Engineer: How does an antibody grip a surface where aspartates, which need water or polar partners, sit among aromatic rings and small alanines that favor burial? That is the problem posed by this site on a CDI immunity protein domain-containing protein from Lysinibacillus.

The target sequence: MRTLMEIENPMVLGRIDYPDAPYEPAVSFEMHDDFGSFIACGDVYFEIGDALIHIDNISDYLAAGYKDYTTYDMSDSKVIEYVEKHYGFAHTKK

The starting antibody Fv: VH: QVQLQQSGPRLVRPSQTLSLTCAISGDSVSSTSSDWSWIRQSPSRGLEWLGRTYYRSSWRNDYAVSVKSRITVNPDTSRNQFTLQLNSVTPEDTALYYCARRWNLQGPWYFDYWGQGTLVTVSS VL: QSALTQPASVSGSPGQSITISCTGTSSNIYAVNFVTWYQQHPDKAPKVLLYRADTRASGVSSRFSGSKSGNTASLTISGLQAEDQADYHCSSFWKGQWLVFGGGTKLTVL

Predicted structure:
């Protein structure tokens, strides 16, 4: 699964042990977004190309990278809808 | 007009904890439009961002990798200030320490207000 | 963690143009889009010149300009003046932590 493994593998990954994968630690790895923010279980984060961005950092990311200030005053549900429409994918950390 | 006023001891012994305080006027430490950082400066390493505290849906912290195991940055909403604690200091932690704000709502992505700086010497 | 790389010093004569580089790694492509440049005179806190690589902060002379290419952001000072003698710092968002600074560049005006 290229997209999910690529997101988790190049960054800081929490990983479930897979039967056919190369040897990996059995325990979940701590996951951080590209800003260094910890991504806890239940947190929403975004995949935008190669970037992983915690929902608390997404507005800063869009402003700095795309000059898009739209999400600063939005609720979380509206932010998720907006990012998935215009940029990438929302995930909830398991 | 935001003002940041620093306080704290200027001499710390090796292995002790460096503690500094930054008092804020003209803004709230809990503002969802701001984040609050500590930055230090030394001749050998230049400017070094150490960490921040900020409130969005909850209080959050980010810390530089080089100090992550030793640093804590905490808000104090009742006194409208935030603090730096850096544990287990060595002479390599001797530096001029600044607190700084970044305001993200309608402004540029930079530190717009800085404290006056506190020169902390770590020496026996 | 690799920081942004700046030359330690640069120099120029009044009226000339000089350029200061700030180079990230190839794996952090958005670093150059997030670059902020600060000027720092002795005994003063840093003062912003440019942000988002090439946007001048309010009140900053047009003699200061920014550019980016690949993993390098550049600050150019044209019409160099004596008061430009200062330290210059770049900063950016950085993969693996929130923010990093470059090592700083001392500009001497001869």
């Amino acid at each position: 699964m290229r997209t999910l493994m690529e997101i988790e593998n190049p960054m800081v990954l929490g990983r479930i042990d897979y039967p056919d994968a190369p040897y990996e630690p059995a325990v979940s790895f701590e996951m951080h977004d590209d800003f260094g923010s910890f991504i806890a279980c239940g947190d929403v984060y975004f995949e935008i190309g190669d970037a992983l961005i915690h929902i608390d950092n997404i507005s800063d990311y869009l402003a700095a990278g795309y000059k898009d200030y739209t999400t600063y005053d939005m609720s979380d549900s509206k932010v998720i809808e907006y990012v998935e429409k215009h940029y990438g994918f929302a995930h909830t950390k398991k | 007009q935001v003002q940041l006023q620093q306080s704290g001891p200027r001499l710390v012994r090796p292995s002790q904890t460096l503690s500094l305080t930054c008092a804020i006027s003209g803004d709230s430490v809990s503002s969802t439009s701001s984040d609050w950082s500590w930055i230090r400066q030394s001749p050998s390493r230049g400017l070094e961002w150490l960490g921040r505290t900020y409130y969005r849906s909850s209080w959050r912290n980010d810390y530089a990798v080089s100090v992550k195991s030793r640093i804590t940055v905490n808000p104090d909403t009742s006194r409208n200030q935030f603090t730096l604690q850096l544990n287990s200091v060595t002479p390599e932690d001797t530096a001029l320490y600044y607190c700084a704000r970044r305001w993200n709502l309608q402004g540029p992505w930079y530190f717009d207000y800085w404290g006056q700086g506190t020169l902390v010497t770590v020496s026996s | 963690q690799s920081a942004l790389t700046q030359p330690a010093s640069v120099s120029g004569s009044p009226g000339q143009s000089i350029t200061i580089s700030c180079t990230g790694t190839s794996s952090n492509i958005y670093a150059v889009n997030f670059v902020t440049w600060y000027q720092q005179h002795p005994d003063k806190a840093p003062k912003v010149l440019l942000y988002r690589a090439d946007t001048r902060a309010s009140g900053v002379s047009s003699r200061f300009s920014g550019s980016k290419s690949g993993n390098t952001a550049s600050l150019t000072i044209s019409g160099l003046q004596a008061e430009d003698q200062a330290d210059y710092h770049c900063s950016s968002f950085w993969k693996g932590q929130w923010l990093v600074f470059g090592g700083g560049t001392k500009l001497t005006v001869l």

Analyst: Every structure and binding effect here is a computed estimate, presumably sensible but never measured. Numbering runs sequentially along each chain. Binder residues are marked heavy or light, and all others belong to the target. Each trial is compared with the parent sequence, meaning the best design so far.

Engineer: What happens with heavy R60G, heavy W109F and light K95R?

Analyst: Heavy R60, in CDR-H2, lies against target H54 and forms a salt bridge with D56. Heavy W109, in CDR-H3, covers D60, A63 and Y72, while light K95 grazes D34. The variant ranks lower. It has no reliable pose, so its contacts are unknown, but glycine cannot supply the salt bridge, a plausible cost.

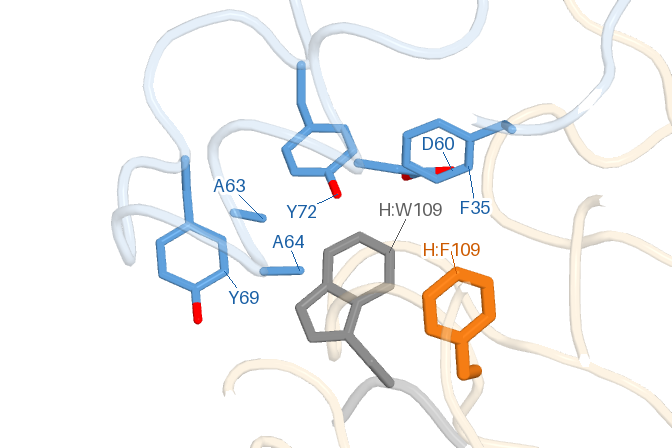
Heavy W109F overlaid on the parent pose near target D60, A63 and Y72, with the old side chain gray, the new one orange and target residues blue. These views use one predicted model apiece and draw its polar contacts as dashes; only those that persist from model to model count as bonds in the text.

Engineer: And heavy Y54F and R60Y with light F93Y?

Analyst: Heavy Y54 brushes target S37 and N57, heavy R60 pairs with D56, and light F93, in CDR-L3, rests on F35 and A64. Predicted binding is reduced, with no dependable placement. Losing the positive charge may hurt, as may adding a hydroxyl to a nonpolar contact.

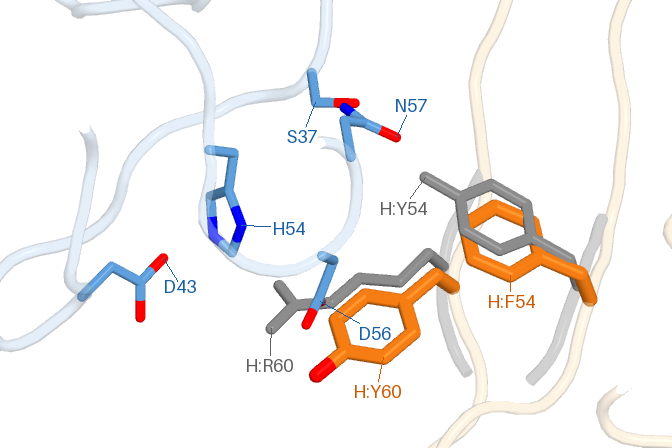
Heavy R60Y and Y54F overlaid on the parent pose near target S37, H54, D56 and N57.

Engineer: Suppose heavy R60G comes with heavy W109Y and light F34M.

Analyst: Besides the heavy contacts around target D56 and Y72, this alters a CDR-L1 ring lying against A64 and G65. The predicted effect is negative, and the pose is uncertain. The missing charge and the exchange of a flat ring for flexible methionine are both candidate causes.

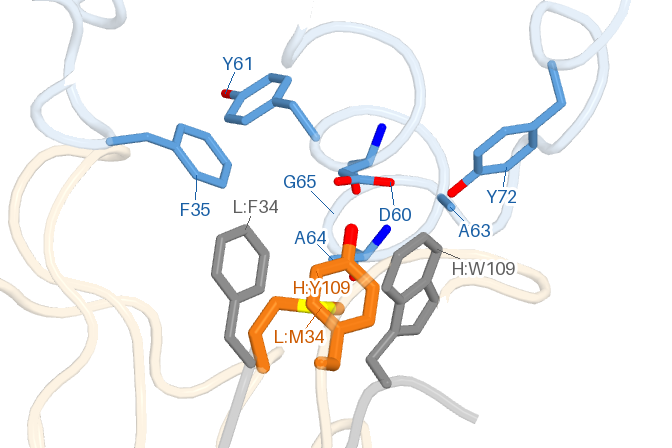
Heavy W109Y and light F34M overlaid on the parent pose near target A64, G65 and Y72.

Engineer: What about heavy N104D with light F34H and R52Y?

Analyst: Heavy N104 sits against target Y72, light F34 covers A64 and G65, and light R52, in CDR-L2, hydrogen-bonds to Y69. This combination is predicted to bind worse, without a clear pose. An added carboxylate may suit this acidic surface poorly, and histidine is more polar than the ring it replaces.

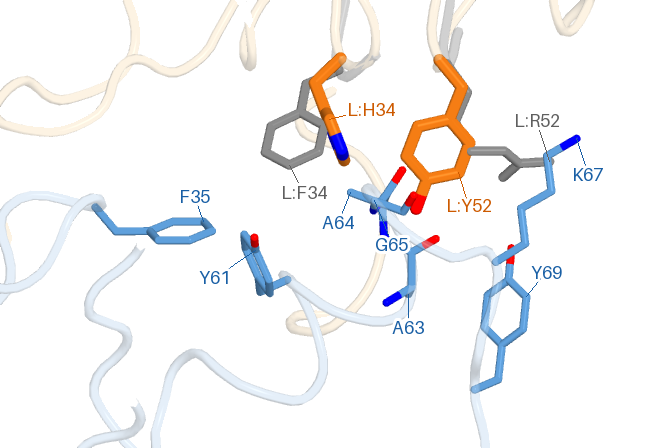
Light F34H and R52Y overlaid on the parent pose near target A64, G65 and Y69.

Engineer: How do light N33V and F93S fare?

Analyst: Light N33 only skims target A64, whereas light F93 presses against both F35 and A64. The pair ranks lower. No trustworthy complex emerges, though small, polar serine presumably cannot cover that hydrophobic patch.

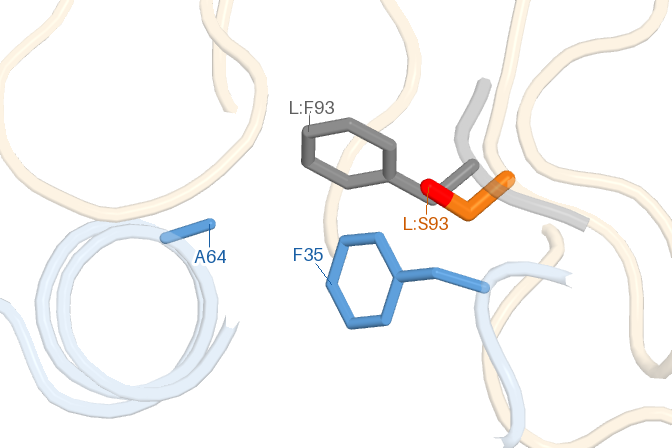
Light F93S overlaid on the parent pose beside target F35 and A64.

Engineer: Take heavy W109R with light Q97L.

Analyst: The tryptophan spans target D60, A63 and Y72, and the glutamine lightly touches F35 and G36. Predicted binding is reduced. Arginine could in principle pair with D60, but no reliable pose supports that or explains the result.

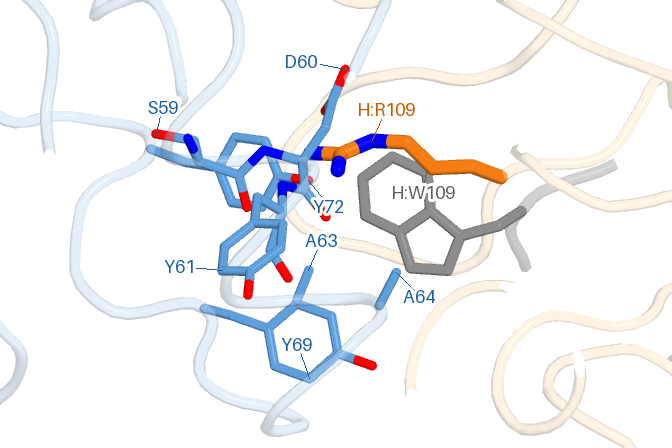
Heavy W109R overlaid on the parent pose near target D60, A63 and Y72.

Engineer: And heavy W109L with light F93H and Q97D?

Analyst: Those same two positions change along with the ring on target F35 and A64. The variant ranks lower and cannot be placed with confidence. Histidine may weaken the nonpolar packing, while aspartate adds negative charge near an already acidic loop.

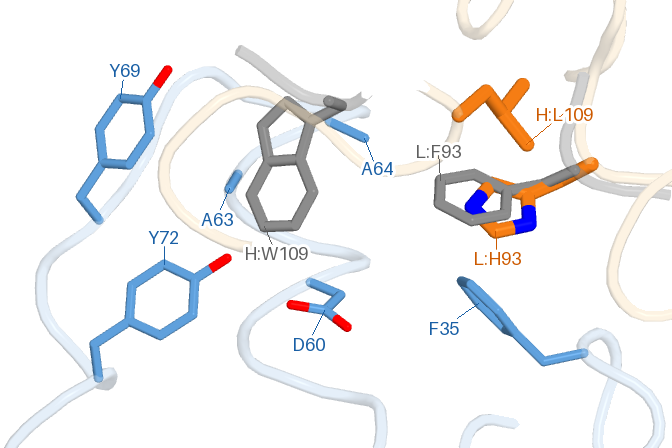
Heavy W109L and light F93H overlaid on the parent pose near target F35, A64 and Y72.

Engineer: What does heavy R60Q do alongside light W94H?

Analyst: Heavy R60 engages target H54 and D56, while light W94 just reaches D34. The predicted effect is negative, with the geometry unresolved. Glutamine can hydrogen-bond but has no charge, so the salt bridge is again a suspect.

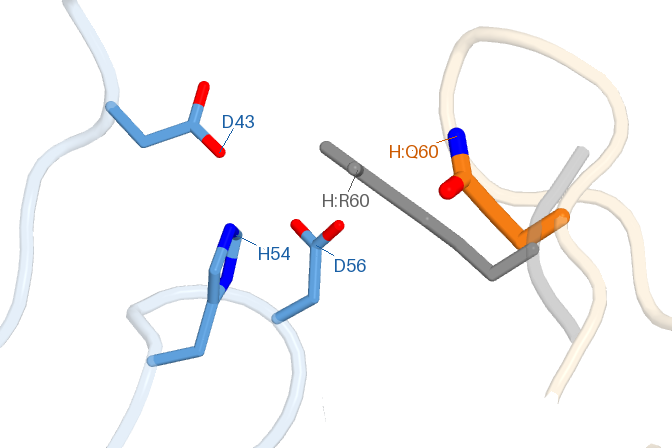
Heavy R60Q overlaid on the parent pose near target D43, H54 and D56.

Engineer: What of heavy R56N and L105G?

Analyst: Heavy R56 lies along target D56, and heavy L105 against Y72. Together the replacements are predicted to bind worse. The new contacts are uncertain, but both shorten a contacting side chain, and one removes positive charge beside an aspartate, which could matter.

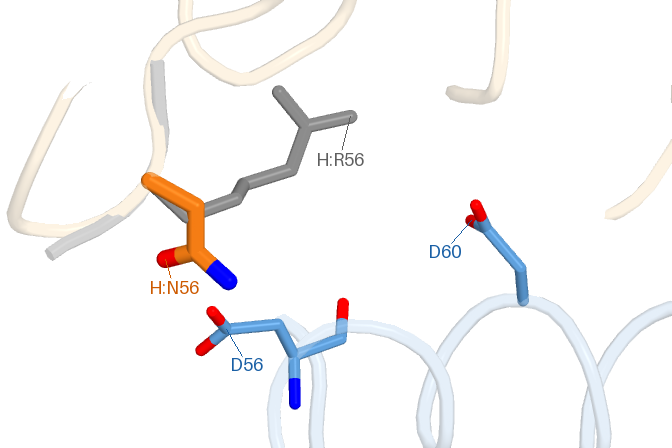
Heavy R56N overlaid on the parent pose near target D56 and D60.

Engineer: Consider heavy Y54T and L105W with light Q97L.

Analyst: Heavy L105 meets target Y72, while heavy Y54 grazes S37 and N57, and light Q97 grazes F35 and G36. This trial ranks lower. Without a credible pose, the contacts offer no explanation.

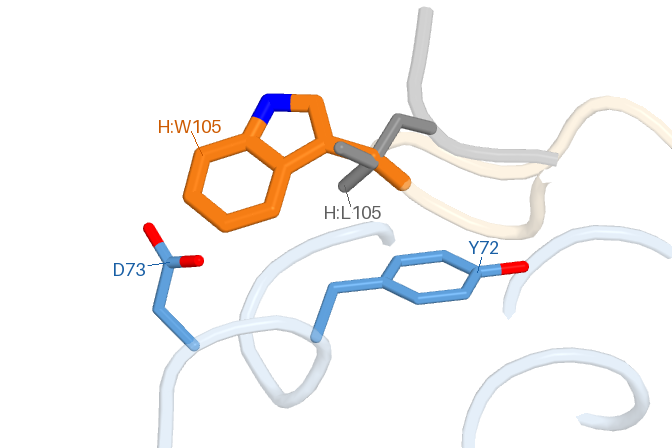
Heavy L105W near target Y72 and D73.

Engineer: How about heavy W103E with light F93H?

Analyst: Heavy W103 has no consistent target contact, and light F93 sits on F35 and A64. Predicted binding is reduced, and the placement is doubtful. Polarity at light 93 may be responsible, although the tryptophan could also support the shape of CDR-H3.

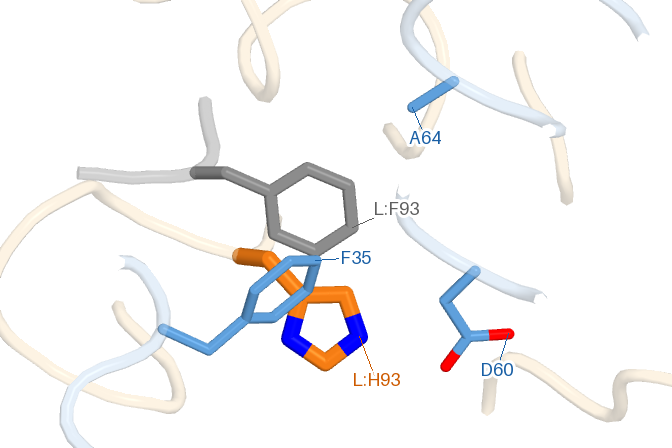
Light F93H near target F35, D60 and A64.

Engineer: And light Y30N, F93H and Q97S?

Analyst: Light Y30, in CDR-L1, leans on target D34 and hydrogen-bonds to it, light F93 meets F35 and A64, and light Q97 skims F35 and G36. The predicted effect is negative, with no settled pose. Replacing two large rings around one target loop probably costs packing.

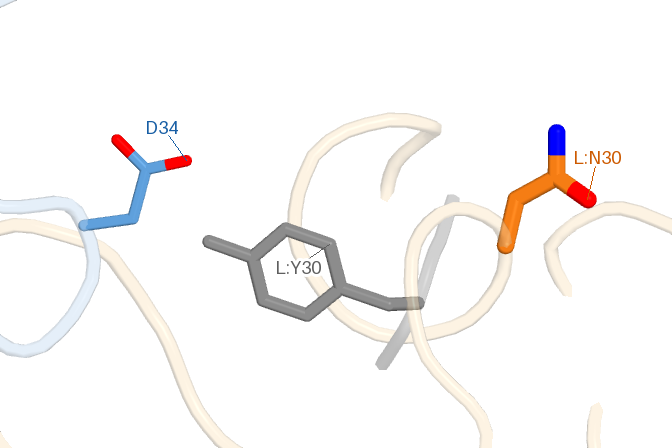
Light Y30N overlaid on the parent pose beside target D34.

Engineer: What comes of heavy Y54F with light A31G?

Analyst: Heavy Y54 brushes target S37 and N57, and light A31 makes no lasting contact. The variant ranks far higher and becomes the parent sequence. Heavy F54 now grazes D56, light Y30 gains packing against A64, and light R52 loses its hydrogen bond to Y69. Glycine may let CDR-L1 seat the neighboring tyrosine better, but neither replacement is isolated. Heavy Y54F also appears in a lower-ranked combination, which shows how little a group's result says about one member.

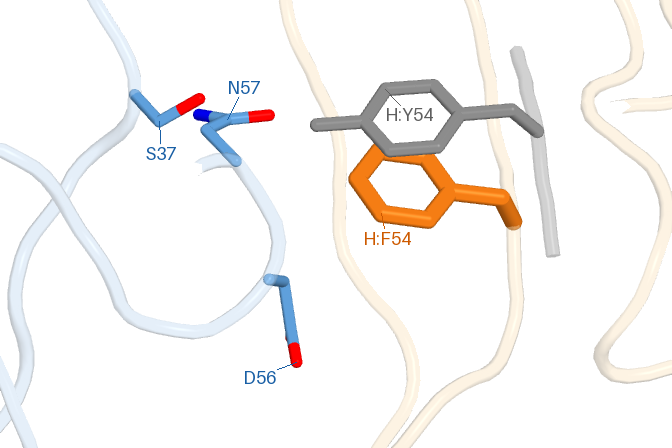
Heavy Y54F near target S37, D56 and N57.

Engineer: From there, what about heavy Q106S and W109P with light W94A?

Analyst: In this parent sequence, heavy W109 lies against target Y72 and hydrogen-bonds to it. Heavy Q106 skims Y72 and D73, and light W94 skims D34. Predicted binding is greatly improved, and all three replacements carry forward. Neither new heavy residue holds a steady contact, light A94 brushes D34 and F35, and light W98 gains a hydrogen bond to D60. Perhaps removing bulk lets the loops settle, with proline restraining CDR-H3. The credit cannot be divided, but heavy W109 is evidently dispensable here despite its contacts.

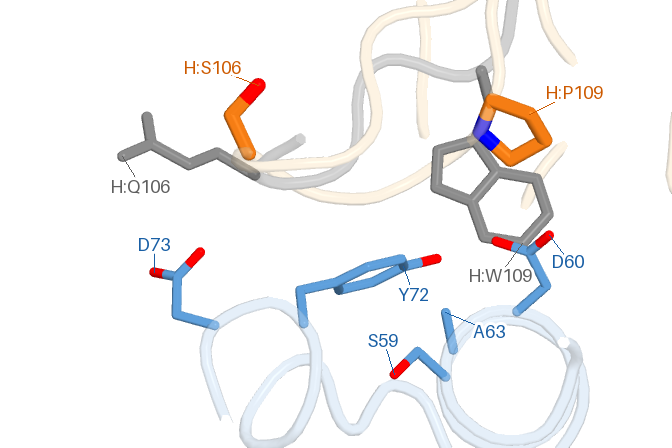
Heavy W109P and Q106S near target D60, Y72 and D73.

Engineer: What follows from light Y30F and R52Y?

Analyst: Light Y30 now hydrogen-bonds to both the backbone and side chain of target D34, and nestles against D34, F35, Y61 and A64. Light R52 rests on Y69. The pair is predicted to bind far worse and is dropped. Light F30 contacts Y61, A64 and G65 without the hydrogen bonds, and light Y52 still meets Y69. Light I29 gains packing on F35, but light W98 loses its bond to D60. The missing hydroxyl at light 30 seems the likeliest cause, since a bare ring cannot satisfy an aspartate.

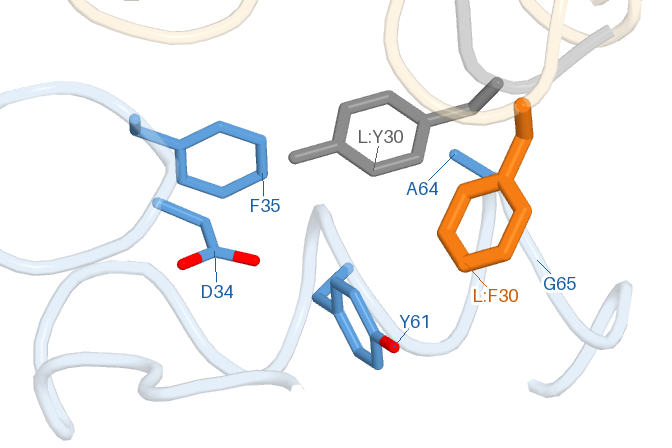
Light Y30F near target D34, F35, Y61 and A64.

Engineer: And heavy L105K with G107W?

Analyst: Heavy L105 by now only grazes target Y72 and D73, while the backbone of heavy G107 hydrogen-bonds to Y72. The predicted effect is positive, so both join the parent sequence. Heavy K105 keeps the same glancing contacts, and heavy W107 brushes Y72 without that bond. Lysine may offer general attraction near D73, but the contacts do not really explain the gain.

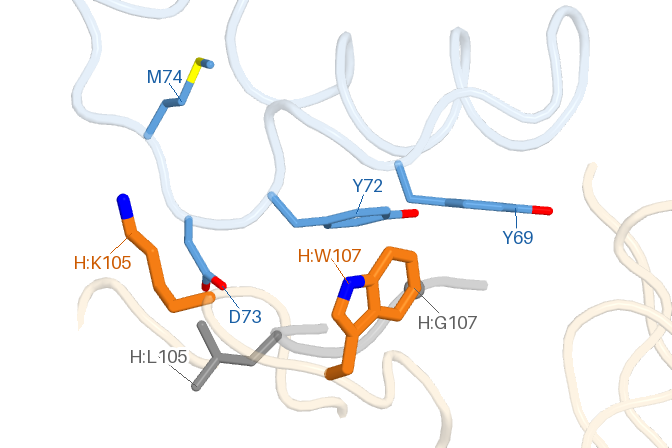
Heavy L105K and G107W near target Y72 and D73.

Engineer: How does heavy W107H fare with light Y30N and R52Y?

Analyst: Heavy W107 skims target Y72, light Y30 bonds to D34 while covering F35, Y61 and A64, and light R52 meets Y69. The variant ranks far lower and is not kept. Heavy H107 and light Y52 retain their predecessors' contacts, but light N30 has no stable partner. Nearby, light N33 shifts from K67 to A64, and light F34 trades A63 and Y69 for D60. Asparagine is probably too short to span the tyrosine's site, so hydrogen-bonding ability alone seems insufficient.

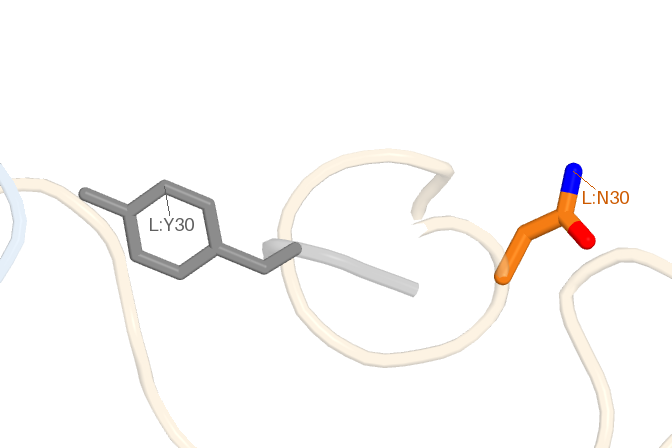
Light Y30N, with the old binder overlaid on the new pose and no target residue close enough to draw.

Engineer: What happens with heavy F54K and light F34T?

Analyst: Heavy F54 lies against target D56, and light F34 covers A63, A64 and Y69. Predicted binding is sharply reduced, so the parent sequence stands. Heavy K54 still meets D56, but light T34 has no steady contact. Heavy R56 leaves D56 for a salt bridge with D76 and a hydrogen bond to the M74 backbone, and heavy K105 pairs with D73. Meanwhile, hydrogen bonds from heavy R60 to H54 and light Y30 to the D34 side chain disappear. The new salt bridges apparently cannot offset the lost ring packing and hydrogen bonds.

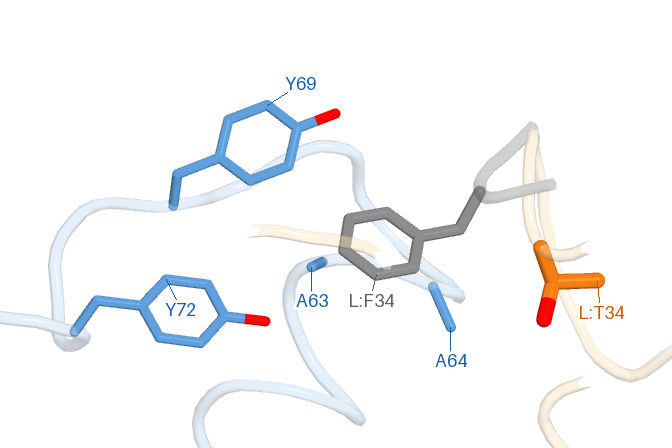
Light F34T near target A63, A64 and Y69.

Engineer: Which design ranks highest overall?

Analyst: The one carrying heavy Y54F, L105K, Q106S, G107W and W109P with light A31G and W94A. It is predicted to bind far better than the start, with a confidently modelled interface.

Its sequence: VH: QVQLQQSGPRLVRPSQTLSLTCAISGDSVSSTSSDWSWIRQSPSRGLEWLGRTFYRSSWRNDYAVSVKSRITVNPDTSRNQFTLQLNSVTPEDTALYYCARRWNKSWPPYFDYWGQGTLVTVSS VL: QSALTQPASVSGSPGQSITISCTGTSSNIYGVNFVTWYQQHPDKAPKVLLYRADTRASGVSSRFSGSKSGNTASLTISGLQAEDQADYHCSSFAKGQWLVFGGGTKLTVL

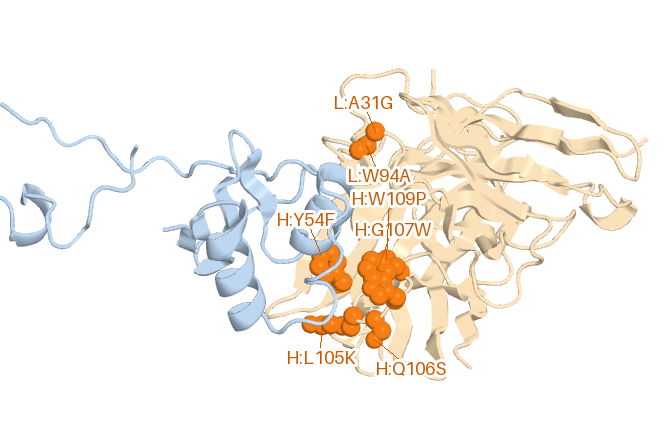
The final complex, with the target pale blue, the binder pale orange and side chains that differ from the start as orange spheres.

Engineer: So what does this target want from a binder?

Analyst: The predictions favor light chain aromatics over the patch around target F35 and A64: phenylalanine at light 34 and 93, tyrosine at light 30 to bond with D34 as well, and tryptophan at light 98 to cover F35 and bond with D60. The backbone of light 96 to 98 also hydrogen-bonds to that of D34 and F35.

On the heavy chain they favor polar partners, with arginines at 60 and 102 forming salt bridges to target D56 and D60, and heavy R52 and heavy D62 hydrogen-bonding to N57 and S37. Heavy F54 and R56 flank target D56. Compact residues suit light 31 and 94 and heavy 106 and 109, at least in the combinations seen. In the final model, heavy P109 rests on Y72 and the heavy S106 backbone bonds to D73.

The predictions disfavor smaller or more polar residues at light 30, 34 and 93, losing the light Y30 hydroxyl, and neutralizing heavy R60. Because the replacements all come in groups, each of these preferences remains an inference.